Researcher: The target is a DUF86 domain-containing protein from Verrucomicrobiota, and the site is a mostly helical surface. The binder is a nanobody.

Target sequence: MSRDKLYLRDILDSALLIQSHLAGLTQDSFQADIKTQDAVIRRFEIIGEAANRLSPEAQAAMPEVPWKLVRGMRNILAHDYDDVDLEEVWETAQHDLDGMIQVVGKFLTASAD

Starting nanobody: QLQLQESGPGLVKPSETLSLTCTVSGGSVSEYGYLWGWIRQPPGKGLEWIGHIYNGEITKYNPSLENRVTISVDTSKNQFSLKLSSVTAADTAVYYCARADVGGKSLLNPDYRGQGTLVTVSS

Computed backbone of the complex, before any changes:
Amino acid sequence: MSRDKLYLRDILDSALLIQSHLAGLTQDSFQADIKTQDAVIRRFEIIGEAANRLSPEAQAAMPEVPWKLVRGMRNILAHDYDDVDLEEVWETAQHDLDGMIQVVGKFLTASAD
Amino acid sequence: QLQLQESGPGLVKPSETLSLTCTVSGGSVSEYGYLWGWIRQPPGKGLEWIGHIYNGEITKYNPSLENRVTISVDTSKNQFSLKLSSVTAADTAVYYCARADVGGKSLLNPDYRGQGTLVTVSS
Repeated sequence: MSRDKLYLRDILDSALLIQSHLAGLTQDSFQADIKTQDAVIRRFEIIGEAANRLSPEAQAAMPEVPWKLVRGMRNILAHDYDDVDLEEVWETAQHDLDGMIQVVGKFLTASAD
Repeated sequence: QLQLQESGPGLVKPSETLSLTCTVSGGSVSEYGYLWGWIRQPPGKGLEWIGHIYNGEITKYNPSLENRVTISVDTSKNQFSLKLSSVTAADTAVYYCARADVGGKSLLNPDYRGQGTLVTVSS
């Protein structure tokens, strides 16, 4: 658990940054914005890698988070080099971040001594 | 306990920039895991979220304000601020600064909120 707080902060900060990058966009405008696409994709990679490094104890402390799905975020984008599924990136950002942000954020602020 | 206090001009002319400061006491604007930001209530209307800043650098703004909003932090003064450019009479409202725990609150239902300050946009 000694490094788990750093990984959880990476997860939380990156998730909030994705939401910041996408604020005010539509799916269509996102699909036309290569700079924003690259920024969002990088943040999903960071989230998945941090979740992959998170201890089993930290994961067990937050069972509401679907950690298998979260770890898989790093792979959603890496294996499709000739056609990134931007619809899946968009849908993941719209639907799968809020619950994780809430649970991880609560954990970090409750344990901030 | 944590207290938030808005300050700034109560009267702003059309087309100018509305500028408000929130002074934080009993806590730190640098504390990890919180959203710091602004909401407003126009006369006779409900609360409207303006925007927030997370950890002094990650901002999110209400898209309806069309990039007229800037929120920033001055850690040396333990303050955060709002700038709303090109104001019109529609921007007349009571402005509140607020903090929300990112884990369970929003700025529309915050942990702490200031007393509010009326800003009138008028010639």

How do they meet?

Modeller: All structures and binding effects here come from computation rather than measurement. Numbering runs sequentially along each chain, with no antibody scheme. The binder's Tyr32 and Tyr54 both hydrogen-bond to target Asp13. Binder Val102 rests on target Leu16, Ile58 on target Leu17, Lys60 on target Ala23 and Pro63 on target Gly24. Further hydrogen bonds join binder Thr59 to target Ser20, and binder Asp101 to target Thr109.

Researcher: Suppose the nanobody carries Lys105Leu, in CDR3. Does it become a poorer binder?

Modeller: No, it is predicted to be a better one. The lysine has no stable contact, whereas leucine lies against target Asp98 and Ile101, probably burying nonpolar surface. This change is carried forward.

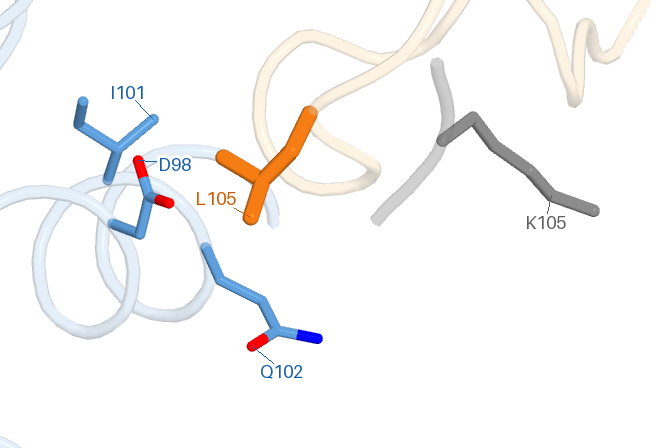
Lys105Leu beside target Asp98, Ile101 and Gln102, with the old binder overlaid on the new pose, the old side chain gray, the new orange and target residues blue. Here and below, any dashes link polar atoms that lie close in one sampled model; the description keeps to bonds found in a majority of the models.

Researcher: Suppose we add Leu35Phe, in CDR1. Is that an upgrade for binding?

Modeller: Yes, a predicted upgrade. Leucine makes no lasting contact, but phenylalanine meets target Leu16. Its larger ring seems to bridge the gap to a hydrophobic partner. This change is kept too.

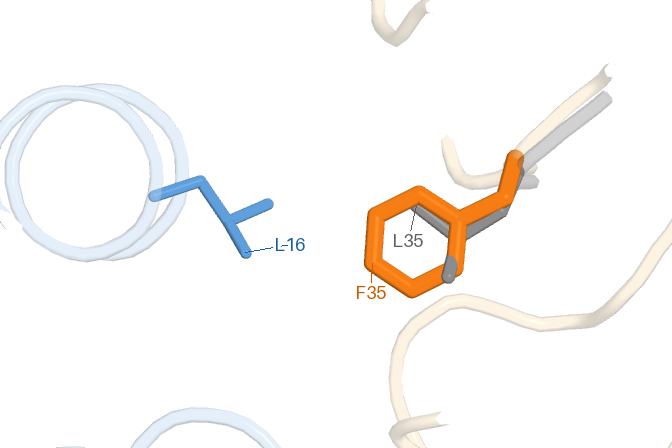
Leu35Phe with target Leu16.

Researcher: After Gly103Ser, in CDR3, how well does the nanobody bind?

Modeller: Better than before, the predictions say. Glycine only grazes target Ile101, Gln102, Gly105 and Lys106, while serine settles against the last three. A small side chain may fill a shallow space along this helix. The best design so far now carries Lys105Leu, Leu35Phe and Gly103Ser.

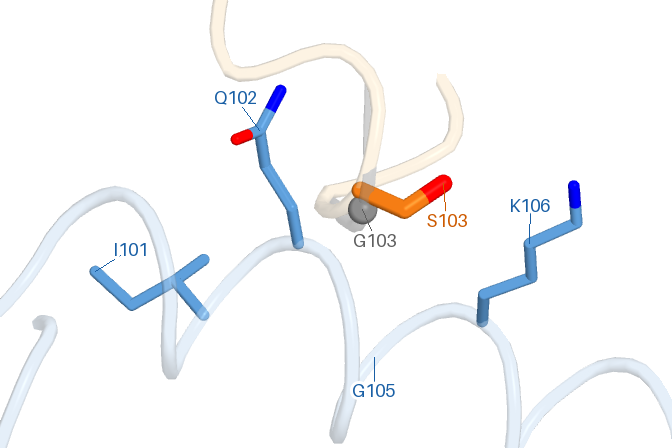
Gly103Ser with target Ile101, Gln102, Gly105 and Lys106.

Researcher: True or false: a Leu105Arg variant outperforms the best design so far.

Modeller: False, it is predicted to underperform badly. Leucine by now touches target Gln102 as well as Asp98 and Ile101; with arginine, no reliable bound arrangement emerges. Arginine could in principle pair with the aspartate, but nonpolar contact appears to matter more. Leucine stays.

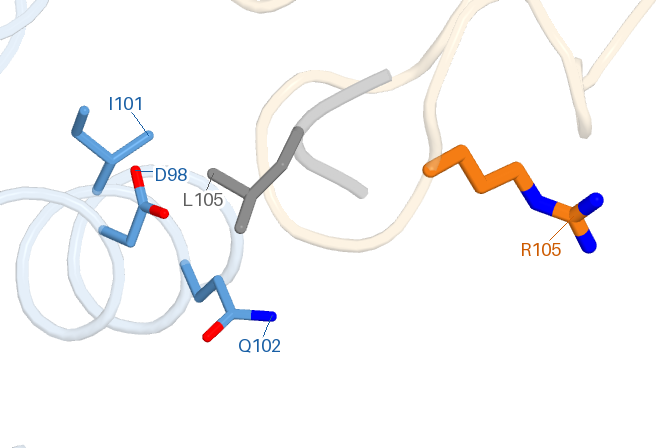
Leu105Arg overlaid on the earlier design's pose, with target Asp98, Ile101 and Gln102.

Researcher: Suppose Asn55His is present in CDR2. Does that make a poorer binder?

Modeller: Yes, a much poorer one in the predictions, so asparagine remains. Both residues merely brush target Asp13, and the contacts do not explain the loss.

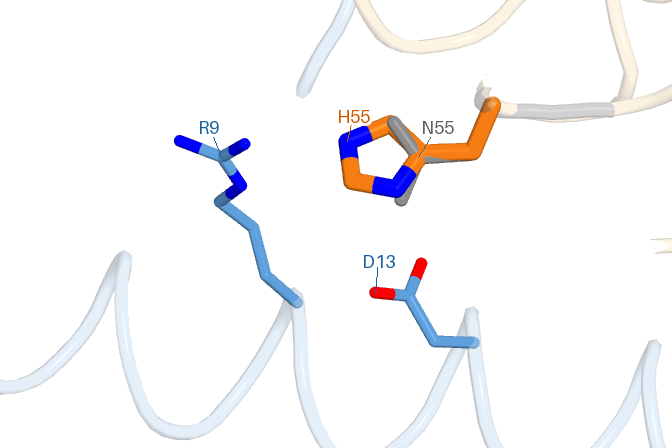
Asn55His with target Arg9 and Asp13.

Researcher: Would swapping in Tyr54Glu, also in CDR2, be an upgrade?

Modeller: No, a large predicted downgrade. Tyrosine hydrogen-bonds to target Asp13 and leans on both it and Leu16. The glutamate variant cannot be placed with confidence. It likely suffers from losing the ring and its hydrogen-bond donor while bringing a negative charge toward the aspartate.

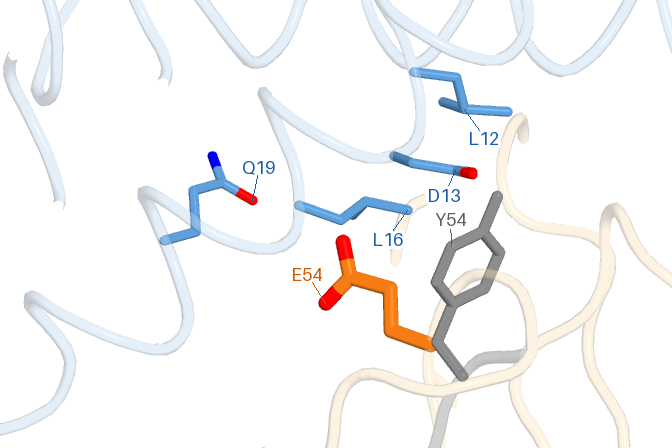
Tyr54Glu overlaid on the earlier design's pose, with target Leu12, Asp13, Leu16 and Gln19.

Researcher: Back on the best design so far, how good is binding after Leu105Asp?

Modeller: It is expected to be far weaker. Leucine's fit against target Asp98, Ile101 and Gln102 gives way to an uncertain complex. Aspartate offers little to the target's isoleucine and may be repelled by its Asp98.

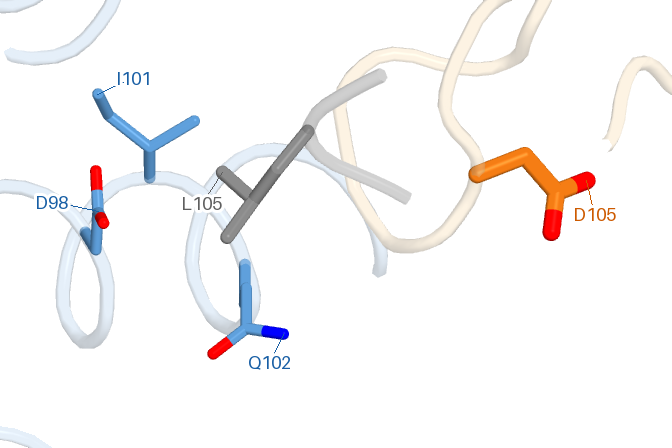
Leu105Asp overlaid on the earlier design's pose, with target Asp98, Ile101 and Gln102.

Researcher: True or false: Tyr32Phe, in CDR1, beats the best design so far.

Modeller: False, its predicted binding falls far short. Phenylalanine keeps tyrosine's contacts with target Arg9, Leu12 and Leu108, but loses the hydrogen bond to Asp13. Since the two side chains differ only by a hydroxyl, this trial suggests that the bond matters greatly.

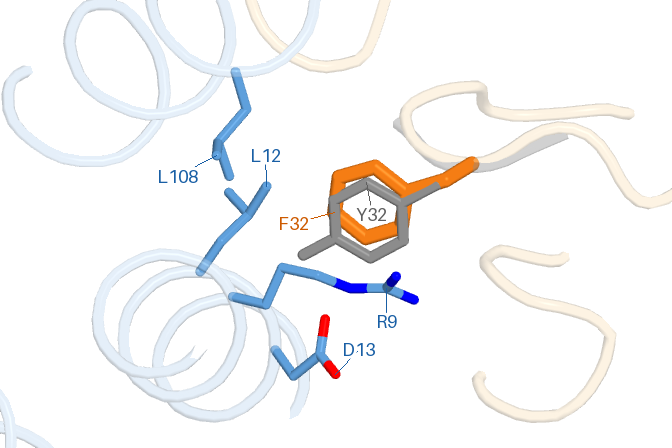
Tyr32Phe with target Arg9, Leu12, Asp13 and Leu108.

Researcher: Suppose the change is Leu105Gln instead. Is the binder poorer?

Modeller: Yes, far poorer as modelled. Where leucine sits against target Asp98, Ile101 and Gln102, glutamine finds no consistent partner. Glutamine is neutral, so avoiding charge seems insufficient here; leucine's hydrophobic character is probably what counts.

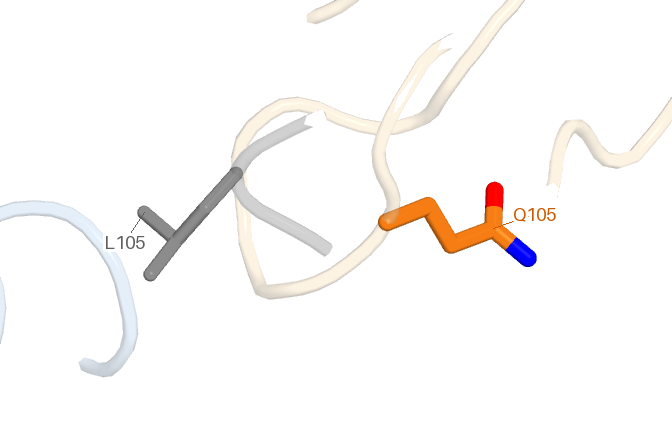
Leu105Gln with the old binder overlaid on the new pose and no target residue near enough to draw.

Researcher: If someone swaps in Tyr32Asp, is that an upgrade?

Modeller: No, a steep downgrade in computed binding, with no dependable placement on the target. Aspartate lacks the ring that covers target Arg9, Leu12 and Leu108, and presumably puts a like charge near Asp13, tyrosine's hydrogen-bond partner.

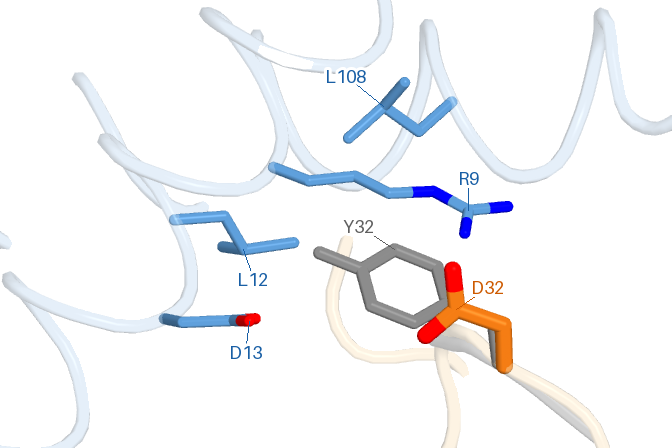
Tyr32Asp overlaid on the earlier design's pose, with target Arg9, Leu12, Asp13 and Leu108.

Researcher: How well does the best design so far bind after Ser103Tyr?

Modeller: Much less well, according to the prediction. Tyrosine touches target Gln102, Gly105 and Lys106 just as serine does, but neighbouring binder Val102 loses a contact it has with target Leu12. The bulky ring may push CDR3 out of position.

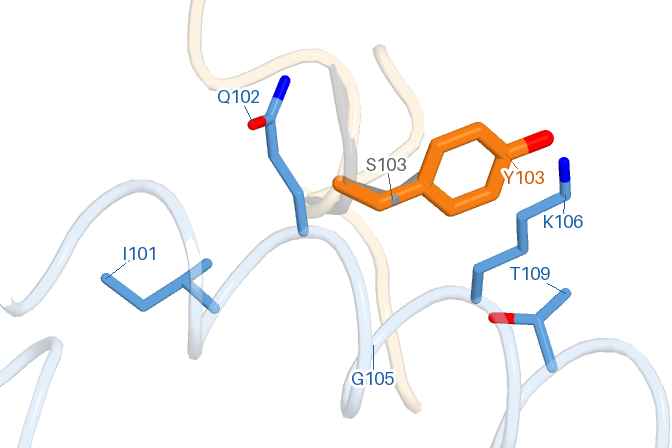
Ser103Tyr with target Ile101, Gln102, Gly105, Lys106 and Thr109.

Researcher: True or false: the Tyr32Trp variant outperforms the best design so far.

Modeller: False, it is expected to trail by a wide margin. Tryptophan still covers target Arg9, Leu12 and Leu108, but the hydrogen bond to Asp13 disappears, as does binder Val102's contact with target Leu12. A bigger ring apparently cannot stand in for a well-placed hydroxyl.

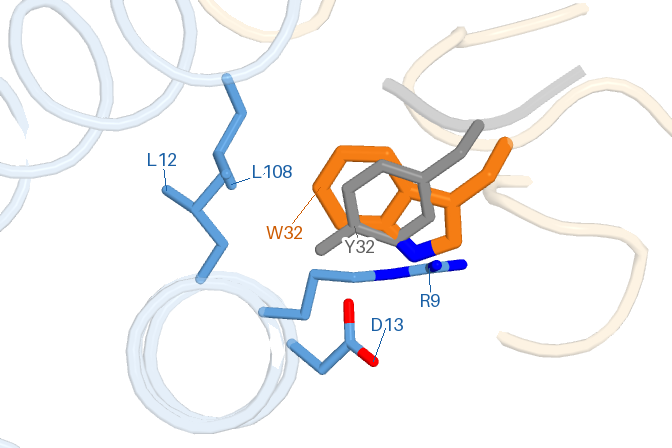
Tyr32Trp with target Arg9, Leu12, Asp13 and Leu108.

Researcher: With Tyr32Glu present, would the nanobody be a poorer binder?

Modeller: Yes, it is predicted to be much poorer, and how it would sit is unclear. Glutamate reaches further than aspartate, yet likewise supplies neither a ring for target Leu12 and Leu108 nor a donor for Asp13. Any attraction to target Arg9 seems not to compensate.

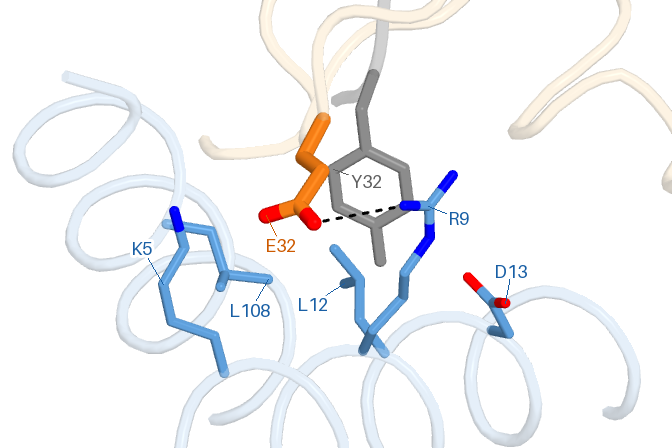
Tyr32Glu with target Lys5, Arg9, Leu12, Asp13 and Leu108.

Researcher: Suppose Lys60Thr goes into CDR2. Is that an upgrade?

Modeller: No, the prediction is more of a wash. Lysine rests on target Ala23, while the shorter threonine only skims Ser20 and Ala23. Elsewhere, binder Tyr32 gains packing against target Asp13. These shifts may cancel, or the lysine contact may matter little. The best design so far retains lysine.

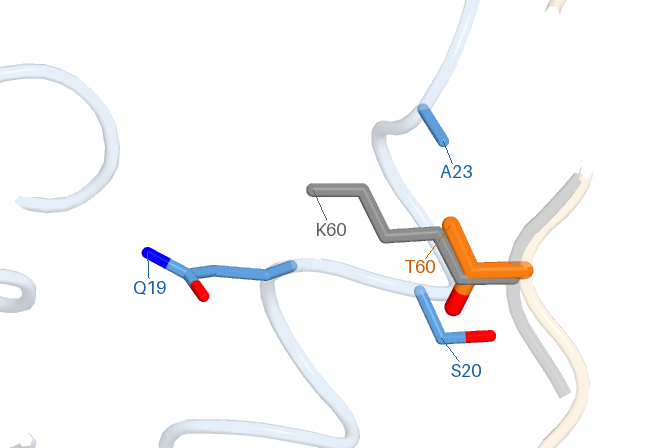
Lys60Thr with target Gln19, Ser20 and Ala23.

Researcher: After Ile58Leu, in CDR2, how well does it bind?

Modeller: Far less well, as computed. Isoleucine contacts target Leu17; leucine reaches Leu16 and Ser20 too, and binder Tyr32 gains packing on target Asp13. However, binder Lys60, Pro63 and Val102 lose their respective contacts with target Ala23, Gly24 and Leu16. Moving the side chain's branch point may shift how the whole nanobody sits, outweighing the local gains.

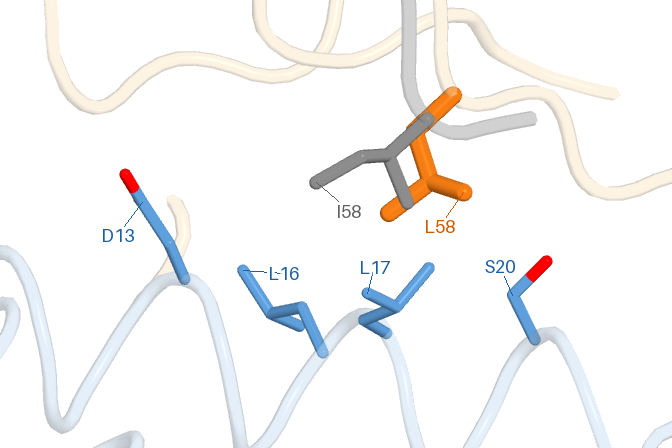
Ile58Leu with target Asp13, Leu16, Leu17 and Ser20.

Researcher: True or false: Phe35Tyr improves on the best design so far.

Modeller: False, predicted binding is much worse. Phenylalanine lies against target Leu16, whereas the tyrosine variant has no convincing bound position. The added hydroxyl may crowd this nonpolar spot or be buried without a partner.

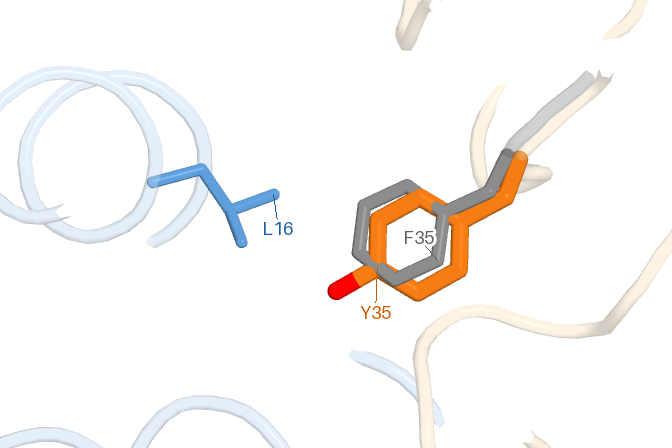
Phe35Tyr with target Leu16.

Researcher: Suppose Ser103His is present instead. Does binding become poorer?

Modeller: Yes, a sharp decline is predicted. Serine nestles against target Gln102, Gly105 and Lys106, but with histidine the complex is too uncertain to assign contacts. As with tyrosine here, a ring may need more room than the helix allows.

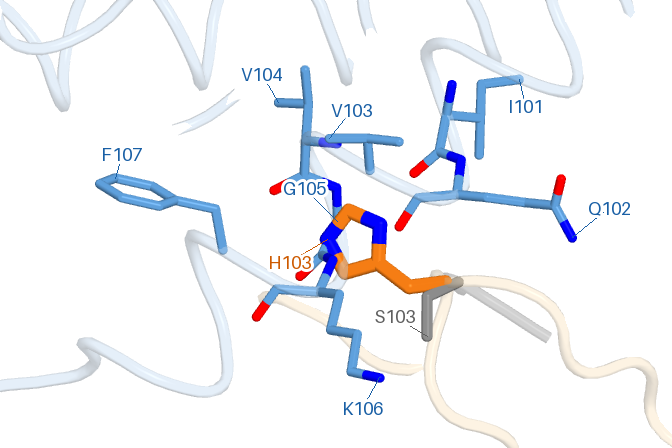
Ser103His overlaid on the earlier design's pose, with target residues Ile101 through Phe107.

Researcher: And if Ser103Leu is swapped in, is that an upgrade?

Modeller: No, a major predicted downgrade. No trustworthy arrangement replaces serine's fit against target Gln102, Gly105 and Lys106. Leucine, histidine and tyrosine differ in chemistry but are all larger than serine, which points to size as the likely problem.

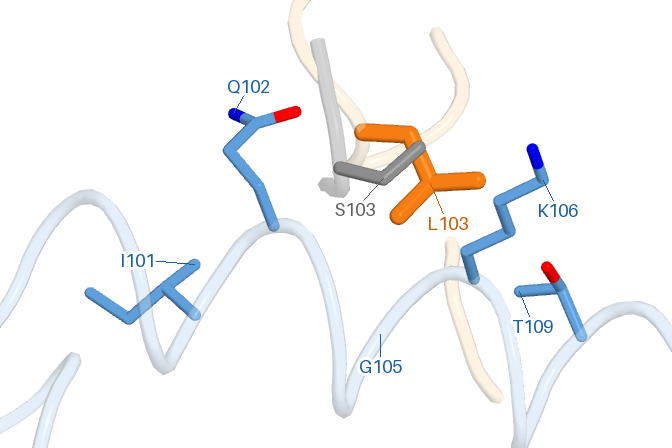
Ser103Leu with target Ile101, Gln102, Gly105, Lys106 and Thr109.

Researcher: Which design is best overall?

Modeller: The one with Leu35Phe, Gly103Ser and Lys105Leu. It is predicted to bind far better than the starting nanobody, and its interface is modelled with confidence.

Final sequence: QLQLQESGPGLVKPSETLSLTCTVSGGSVSEYGYFWGWIRQPPGKGLEWIGHIYNGEITKYNPSLENRVTISVDTSKNQFSLKLSSVTAADTAVYYCARADVSGLSLLNPDYRGQGTLVTVSS

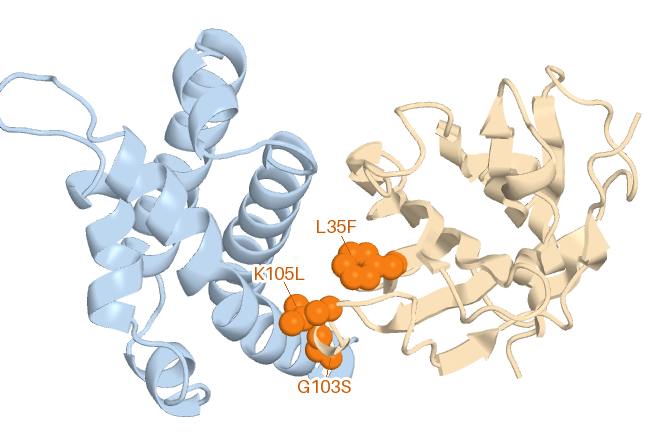
The whole final complex, with the target pale blue, the binder pale orange and the side chains that differ from the start as orange spheres.

Researcher: What does this target want from a binder?

Modeller: The predictions favor tyrosines at binder positions 32 and 54, each combining ring packing with a hydrogen bond to target Asp13. They also favor well-fitted hydrophobic side chains: Phe35 against target Leu16, Ile58 against target Leu17, and Leu105 against target Asp98, Ile101 and Gln102. At binder position 103 they prefer serine, which gives more contact than glycine with little bulk. Position 60 accepts either lysine or threonine.

They disfavor acids at binder positions 32 and 54, charged or polar residues at 105, large residues at 103 and histidine at 55. Even conservative changes call for caution: phenylalanine or tryptophan at 32, tyrosine at 35 and leucine at 58 each carry a large predicted cost.